# Editing a minibinder against a type III pantothenate kinase

The target, a type III pantothenate kinase from the PVC group of bacteria: MTSLVIDIGNTSTSAGYYRNGKVTSVGRCASRFRHLEEVVPIVTKKPVDAVVIASVVPPVNARWKKALKKLGLPKPLFVSCALELGVPVDYPKPDKIGADRLANAAAAAKLMGTPSVVCDFGTALTFDILDPVKGYKGGIICPGLPLMFDYLAEKTALLPHVEPVKTKAVVGRNTKQAMQIGARLGYRGMVREILRALENDFGVTDLPVCCTGGYAGWIFKDWDIAAVIDPKLTLRGVGIIGELNL

The starting binder, 65 residues long: FYINEESLDMTEEEFRKKVEKEVDSIVENFSPGLSPERKEEARQRLTERFMAIFRRWKAAMEESQ

A model of the two together, with the target as the first chain:
């Protein structure tokens, strides 16, 4: 079965083609597209047997259904906690878990098993915890790296826009360097402390970590913490859930 | 240090060799105060963790066939 898999985020939507654990031909568009032509190049690359969607933007779901129907594509299956995920969910209000986080949990459970942690370096930095007995147990949410790279420049007169570059320095000698040190060293510190706390809670020393999001590689390169990085984790999870339910 | 989907293009032997090199570096830089025996235990534990993830991920890619 070949599935069109779609991840509708707050700003950007990604889509790809899922078959036998692989995601190919990944494309992106704005989540709030105005015209059908914006999505055609990314959703008409190959024939598909199914369409599966993880959406955290309910207002655009109807627009996606209409677009897919006009293009002669299958009626989409929407990821939710009511579907078979390949991992249990033990959370007070399971319907409040974002579909992207459910997809990430399904993929990480399959890739790494449990116990494990998904670390998503997106707009927010999120951790989702997979328990050996309870499955998806809950999560941790932190401000994301766009705060350091984009937001400070937008919201202050003197702080520049900065790029994710490596530095060996631990004390900035200009504003740009100070921000770059804060981004990498500060976020490494945040990640390490959170992972250490989770390891203590589980009573383990080597909690497996699966990461996604654009900054994951930059954080983990040349670092003494080991991780799996899968930039396609969410789309892979959407495909896994589709296979389990279709 | 991290592994990714491109790692799955390697044979198990190629992947093990890459992981052992990275784990050697991690253990020497992160745990310089450990005895040689404890360093070797850490190297073996980390290596086998990544080998298990590699095998599991590769099996998941083939499970739908």
């Amino acid at each position: 079965m070949t599935s069109l898999v779609i991840d509708i985020g707050n700003t950007s939507t990604s889509a790809g083609y899922y078959r036998n654990g692989k995601v190919t031909s990944v494309g992106r568009c704005a989540s709030r597209f105005r015209h059908l032509e914006e999505v055609v190049p990314i959703v008409t690359k190959k024939p598909v047997d199914a369409v599966v969607i993880a959406s955290v933007v309910p207002p655009v779901n109807a627009r996606w259904k209409k677009a897919l129907k006009k293009l002669g594509l299958p009626k989409p299956l929407f990821v939710s906690c009511a579907l078979e995920l390949g991992v249990p969910v033990d959370y007070p209000k399971p319907d409040k878990i974002g579909a992207d986080r459910l997809a990430n949990a399904a993929a990480a459970a399959k890739l790494m098993g449990t116990p494990s942690v998904v670390c998503d370096f997106g707009t927010a930095l999120t951790f989702d915890i997979l328990d050996p007995v309870k499955g998806y147990k809950g999560g941790i949410i932190c401000p994301g790296l766009p705060l350091m790279f984009d937001y400070l420049a937008e919201k202050t007169a003197l702080l520049p826009h900065v790029e994710p570059v490596k530095t060996k320095a631990v004390v900035g000698r200009n504003t740009k360097q100070a921000m770059q040190i804060g981004a990498r060293l500060g976020y490494r510190g945040m990640v390490r402390e959170i992972l250490r706390a989770l390891e203590n809670d589980f009573g383990v020393t080597d909690l497996p970590v699966c990461c996604t999001g654009g900054y994951a590689g930059w954080i983990f390169k040349d670092w003494d913490i080991a991780a799996v990085i899968d930039p396609k984790l969410t789309l892979r999870g959407v495909g896994i859930i589709g296979e389990l339910n279709l | 240090f991290y592994i990714n989907e491109e790692s799955l293009d390697m044979t198990e032997e190629e992947f093990r060799k890459k992981v052992e090199k990275e784990v050697d570096s991690i253990v020497e830089n992160f745990s310089p105060g450990l005895s040689p025996e404890r360093k070797e235990e850490a190297r073996q534990r980390l290596t086998e963790r990544f080998m298990a993830i590699f095998r599991r991920w590769k099996a998941a890619m083939e499970e739908s066939q």

The site centered on a target strand, I225 to D230, and the loop before it, K221 to D224. In the starting design, the binder's first three residues paired with this stretch as a short strand. Its second helix lay against the target's D224, while its third ran past the target's P208, L111 and M112.

All structures here were computed, and each reported effect reflects how a modelled interface was rated rather than a measurement. Each step edited the best design so far, called the reference, and was compared with it. Edits were carried forward only where noted.

## Step 1: F1D/I3P

Introduced into the binder, F1D/I3P gave a lower predicted affinity. F1 had made backbone hydrogen bonds with the target's F220, W223 and A227, and I3 with its A227 and I229. The variant could not be placed reliably, so its contacts are unknown. Proline lacks the amide hydrogen used in strand pairing, and aspartate brings charge near an acidic target loop. Either could have been responsible.

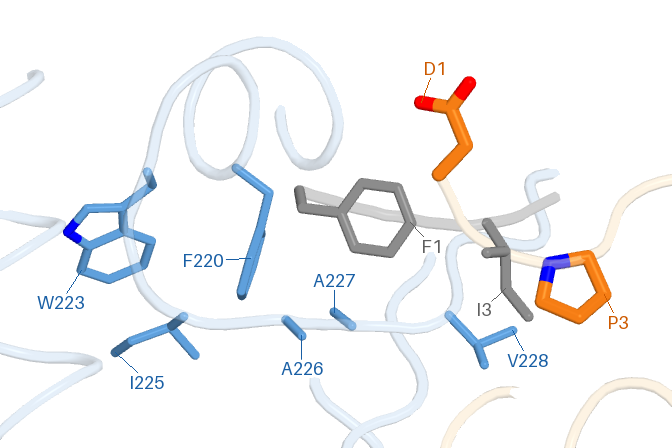
F1D/I3P laid onto the earlier pose near the target's F220, W223 and I225 to V228, with old side chains gray, new ones orange and target residues blue. Here and below, any dashes link polar atoms that lie close in one sampled model; the text counts only contacts that most of the models share.

## Step 2: Y2Q

Within the binder, Y2Q hardly altered the computed affinity. Y2 had rested against the target's F220 and I229, whereas Q2 met I229 and P231. The pose shifted, and the binder's F1 traded its backbone bonds to the target's F220 and W223 for bonding to I229. The rearrangement may have compensated for the missing ring.

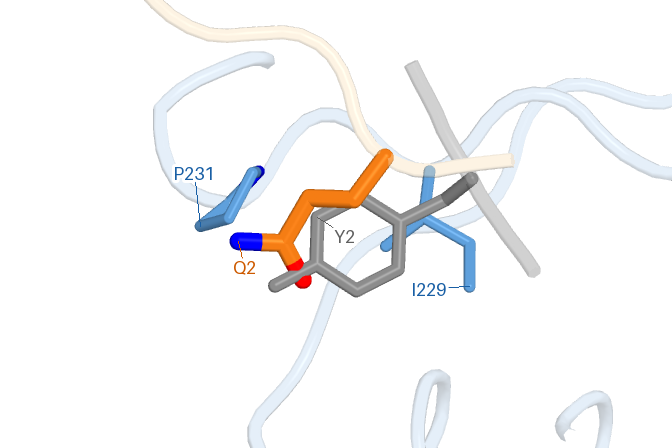
Y2Q beside the target's I229 and P231, with the old binder laid onto the new pose.

## Step 3: F1P

There was reason to expect that F1P made binding neither stronger nor weaker. F1's backbone bonds gave way to simple contact between P1 and the target's W223, while the binder's Y2 gained the target's K221. The very tip of the strand seemed tolerant.

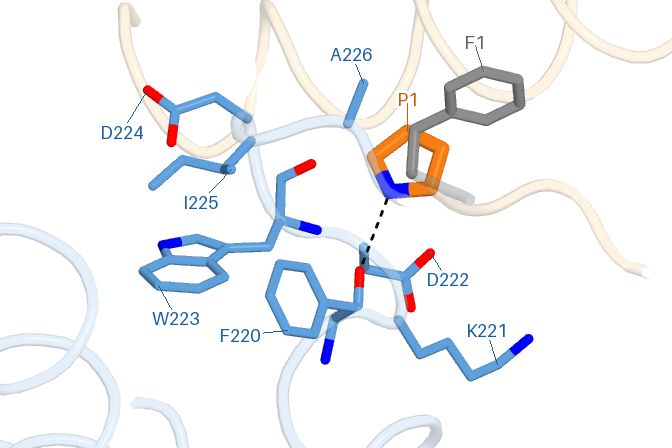
F1P beside target residues F220 to A226.

## Step 4: F1M/I53L

F1M/I53L strongly favored predicted binding and became the reference. M1 kept backbone bonding only to the target's F220. On the third helix, I53 had leaned on the target's V228, whereas L53 reached M112, P208, A226 and A227. The binder's I26 and L46 also gained contacts with the target's D222 and D224, respectively. Leucine branches farther from the backbone and may suit this nonpolar patch better, but the two edits were not tested separately.

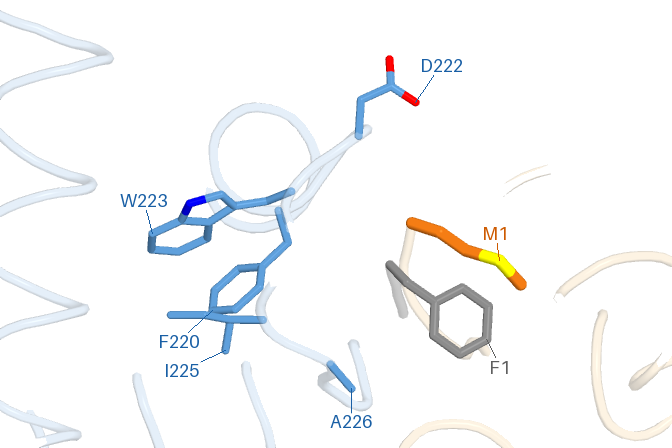
F1M beside the target's F220, D222, W223, I225 and A226.

## Step 5: L53A

Once L53A was introduced, the design became a weaker binder in the model. Leucine's broad contact with the target's M112, P208, A226 and A227 shrank to a faint brush with V228. A lone methyl group probably left the patch underfilled.

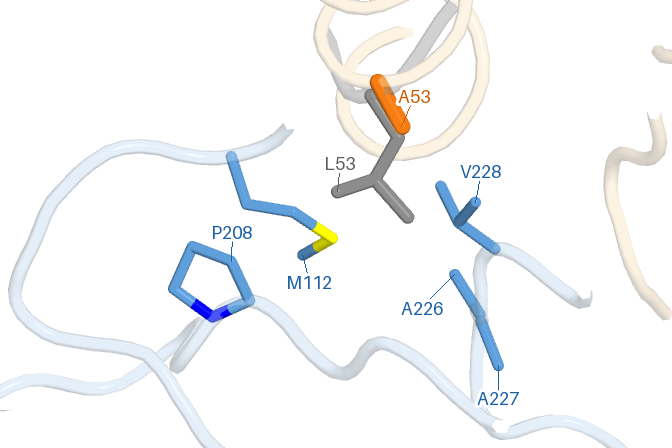
L53A near the target's M112, P208 and A226 to V228.

## Step 6: Q65M

Predicted binding under Q65M was preserved. At the binder's C-terminus, Q65 had only grazed the target's N20, and M65 settled against K22 instead. A new contact at this fringe apparently counted for little.

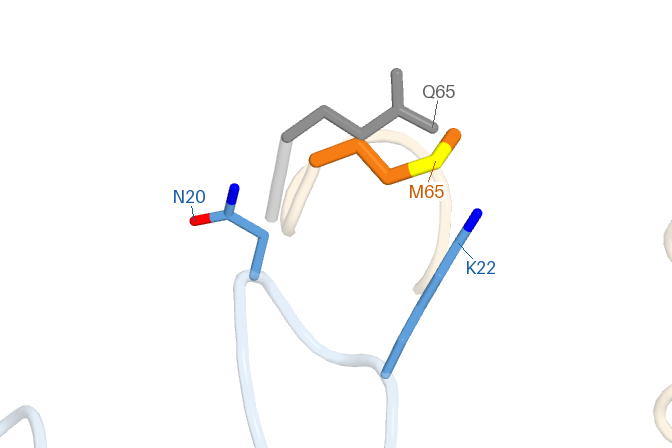
Q65M near the target's N20 and K22.

## Step 7: N4W/S64N

Introduced together, N4W/S64N compromised the computed affinity. Just after the binder's strand, N4 had skimmed the target's I229, and W4 lay more fully against I229 and P231. At the end of the third helix, N64 kept serine's faint contacts with the target's N20 and K110 but lost G21. These contacts do not explain the decline, and neither edit can be singled out.

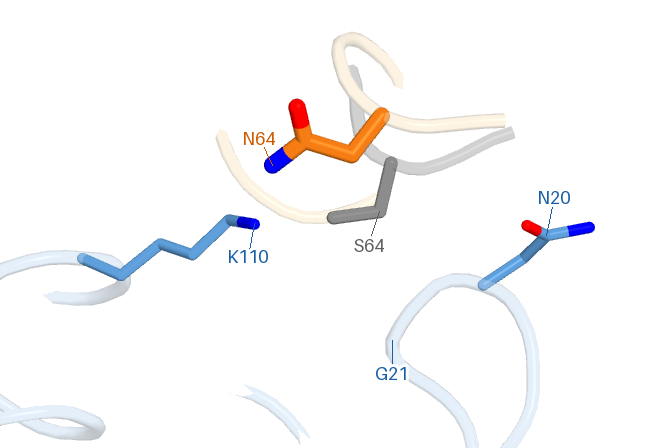
S64N near the target's N20, G21 and K110.

## Step 8: F50M

The F50M change greatly increased the predicted affinity and was carried into the reference. Both side chains sat against the target's A226 from the third helix, so the differences lay elsewhere. The binder's M1 gained backbone bonds with the target's I225 and A227, and its W57 gained the target's M112, although its R49 lost a salt bridge to the target's E199. A flexible methionine may have let strand and helix seat better than a rigid ring did.

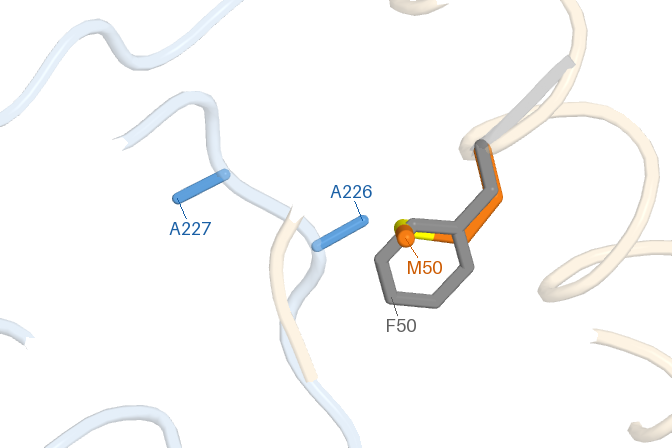
F50M beside the target's A226 and A227.

## Step 9: E5R

E5R was expected to make binding much weaker. On the first helix, E5 had formed salt bridges with the target's K232 and R236, despite lying near its D230. R5 lost them and sat near the target's K22, another positive charge. Reversing the charge probably exchanged attraction for repulsion.

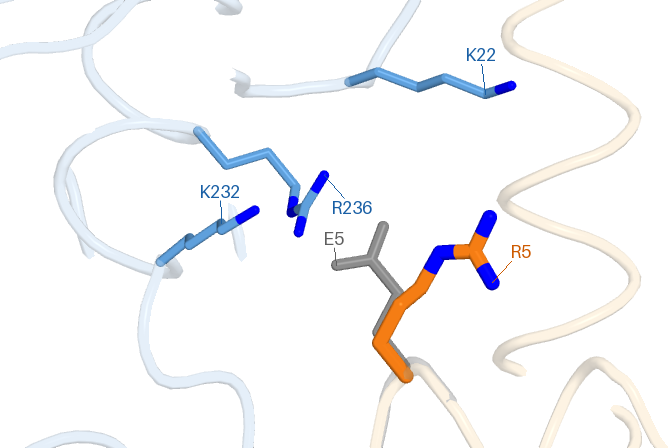
E5R with the target's K22, K232 and R236.

## Step 10: L46I

L46I, within the third helix, disfavored modelled binding. Both residues touched the target's D224, so the contacts offer no explanation. Isoleucine's branch next to the backbone may have fitted this helical position less comfortably.

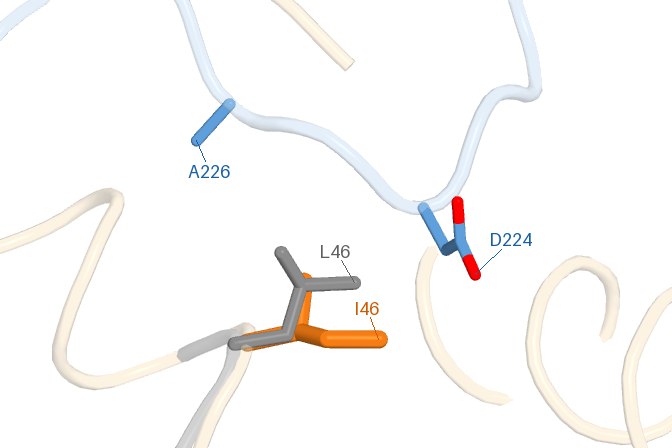
L46I near the target's D224 and A226.

## Step 11: W57F

With W57F in place, the binder was predicted to be neither tighter nor weaker. F57 retained tryptophan's contacts with the target's L111, M112 and V228 but not D230, while the binder's M61 picked up the target's L111 and R236. The smaller ring seemed sufficient for this nonpolar surface.

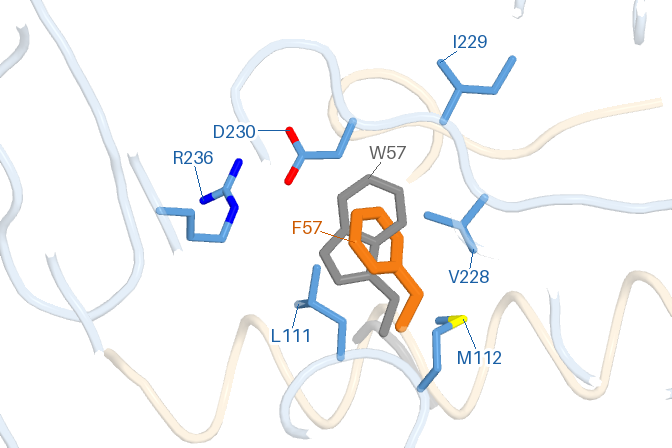
W57F among the target's L111, M112, V228 to D230 and R236.

## Step 12: I3L/R56Q

Computed binding under I3L/R56Q was impaired. L3 kept the backbone bonds to the target's A227 and I229 and added contact with V228. Q56, like arginine, lay against the target's M112 and hydrogen-bonded to its backbone. The binder's W57 lost the target's M112, hinting at a shifted helix, but the contacts do not show which edit mattered.

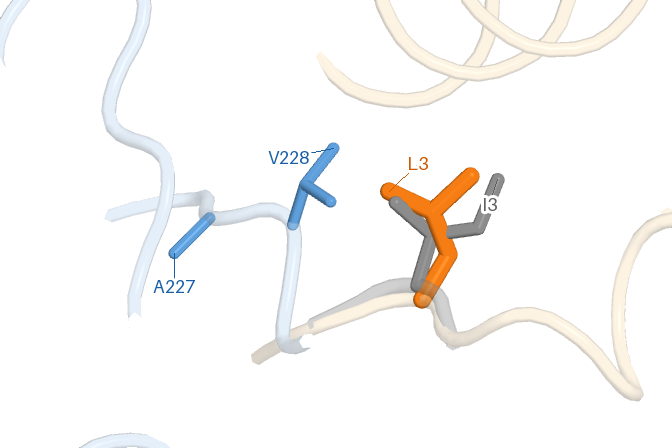
I3L beside the target's A227 and V228.

## Step 13: L46Y

Introducing L46Y gave a far lower predicted affinity. Y46 still touched the target's D224, and the binder's R49 even gained a salt bridge with the target's D206, so the contacts leave the drop unexplained. Taken with L46I, it suggested a space sensitive to both shape and bulk.

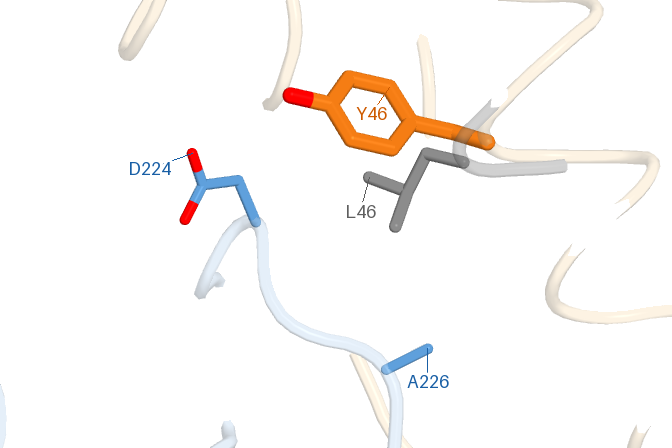
L46Y near the target's D224 and A226.

## Step 14: F30S

Within the second helix, F30S decreased the modelled affinity. F30 had covered the target's W223 and D224, whereas S30 scarcely reached D224. The binder's W57 also lost the target's M112. A small polar side chain probably offered too little surface to the target's loop.

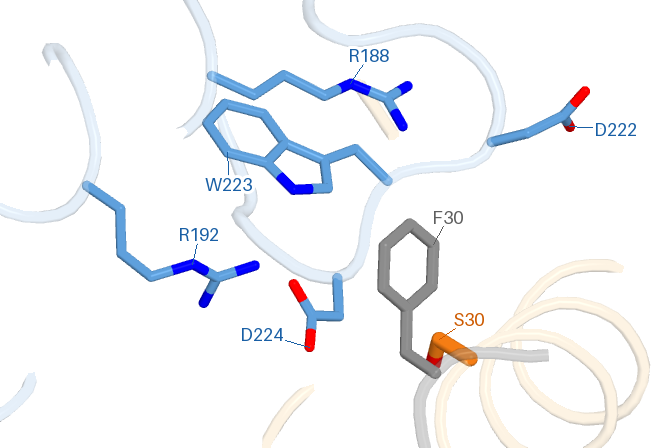
F30S near the target's R188, R192 and D222 to D224.

## Step 15: L53V/R56P

There was reason to expect much weaker binding from L53V/R56P. In the reference, L53 touched the target's P208 and A226 to V228, but V53 only brushed M112 and V228. P56 lost arginine's hold on the target's M112 and found no lasting partner. Valine may have been too short and proline may have distorted the helix, though their shares cannot be separated.

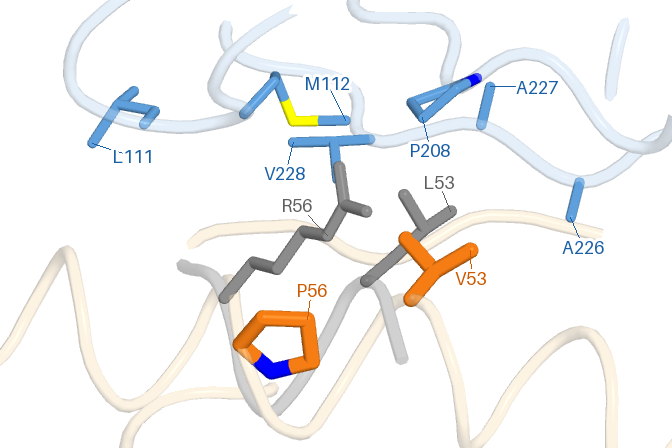
L53V/R56P near the target's L111, M112, P208 and A226 to V228.

## Step 16: I26R

I26R, on the second helix, strongly disfavored predicted binding. I26 had lain along the target's D222, W223 and D224. R26 formed a salt bridge with D222 but gave up the other two. Although the loop is acidic, a close nonpolar fit seemed to matter more here than charge pairing.

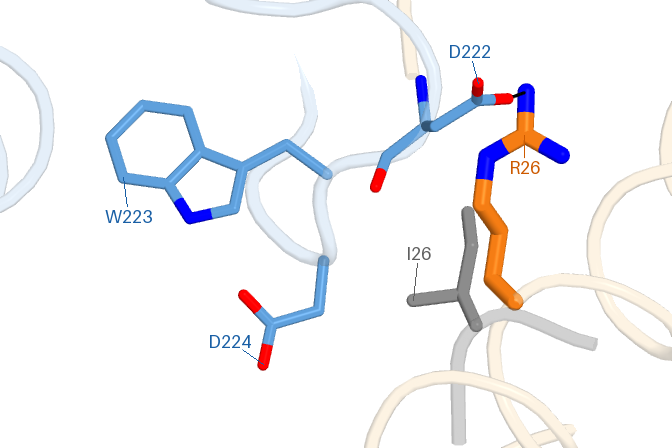
I26R beside the target's D222 to D224.

## Step 17: F30V

Once F30V was introduced, the binder's expected affinity stayed about the same. V30 lost the target's W223 but kept firm contact with D224. Set beside F30S, this suggested that the position needed some nonpolar bulk, though not necessarily a ring.

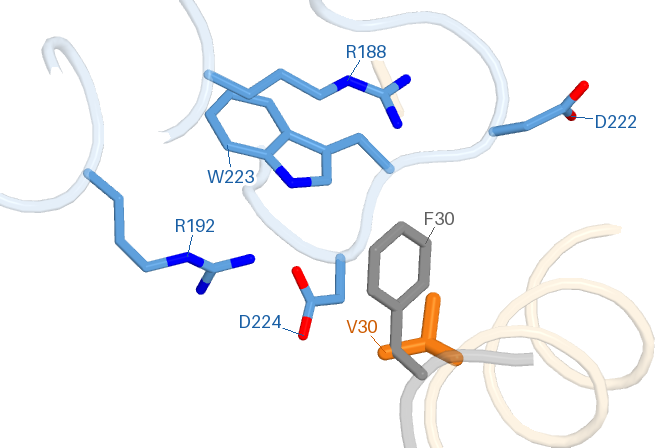
F30V near the target's R188, R192 and D222 to D224.

## Step 18: I3V

Predicted binding under I3V was improved, and the edit joined the reference. V3 made the same backbone bonds to the target's A227 and I229 as I3, so the contacts do not account for the gain. Valine suits strands, and its smaller size may have eased the fit.

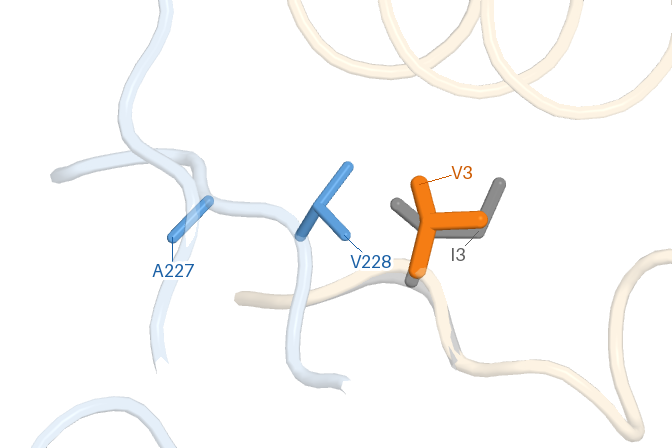
I3V beside the target's A227 and V228.

## The resulting design

The best design overall: MYVNEESLDMTEEEFRKKVEKEVDSIVENFSPGLSPERKEEARQRLTERMMALFRRWKAAMEESQ

It carried F1M/I3V/F50M/I53L and was predicted to bind far better than the start, with a confidently modelled interface.

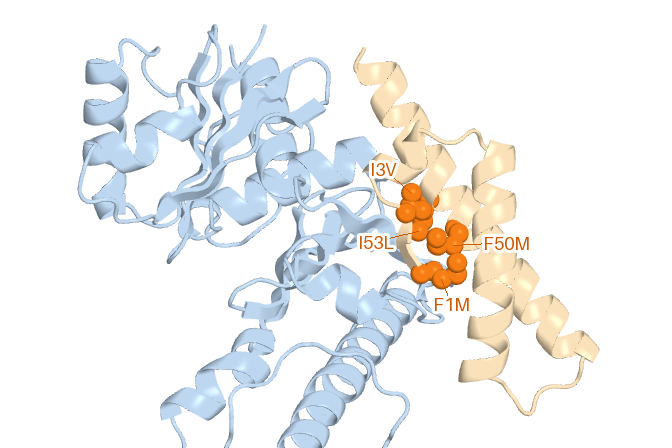
The final complex, with the target pale blue, the binder pale orange and side chains that differ from the start as orange spheres.

## What this target wants

The predictions favored a short binder strand paired with the target's backbone around A227 and I229, with valine at position 3 and more freedom at positions 1 and 2. Beside it, they favored a nonpolar helix face: flexible methionine at 50 against the target's A226, leucine at 53 reaching its P208 and V228, and an aromatic ring at 57 over its L111 and M112.

Against the target's D222 to D224 loop, the model preferred isoleucine at binder position 26, leucine at 46, and phenylalanine or valine at 30. The clearest charge preference was for glutamate at 5, facing the target's K232 and R236.

The predictions argued against arginine at 5 or 26, very small side chains at 30 or 53, and isoleucine or tyrosine at 46. Proline at 3 or 56 was also suspect, although each was tried only alongside another edit.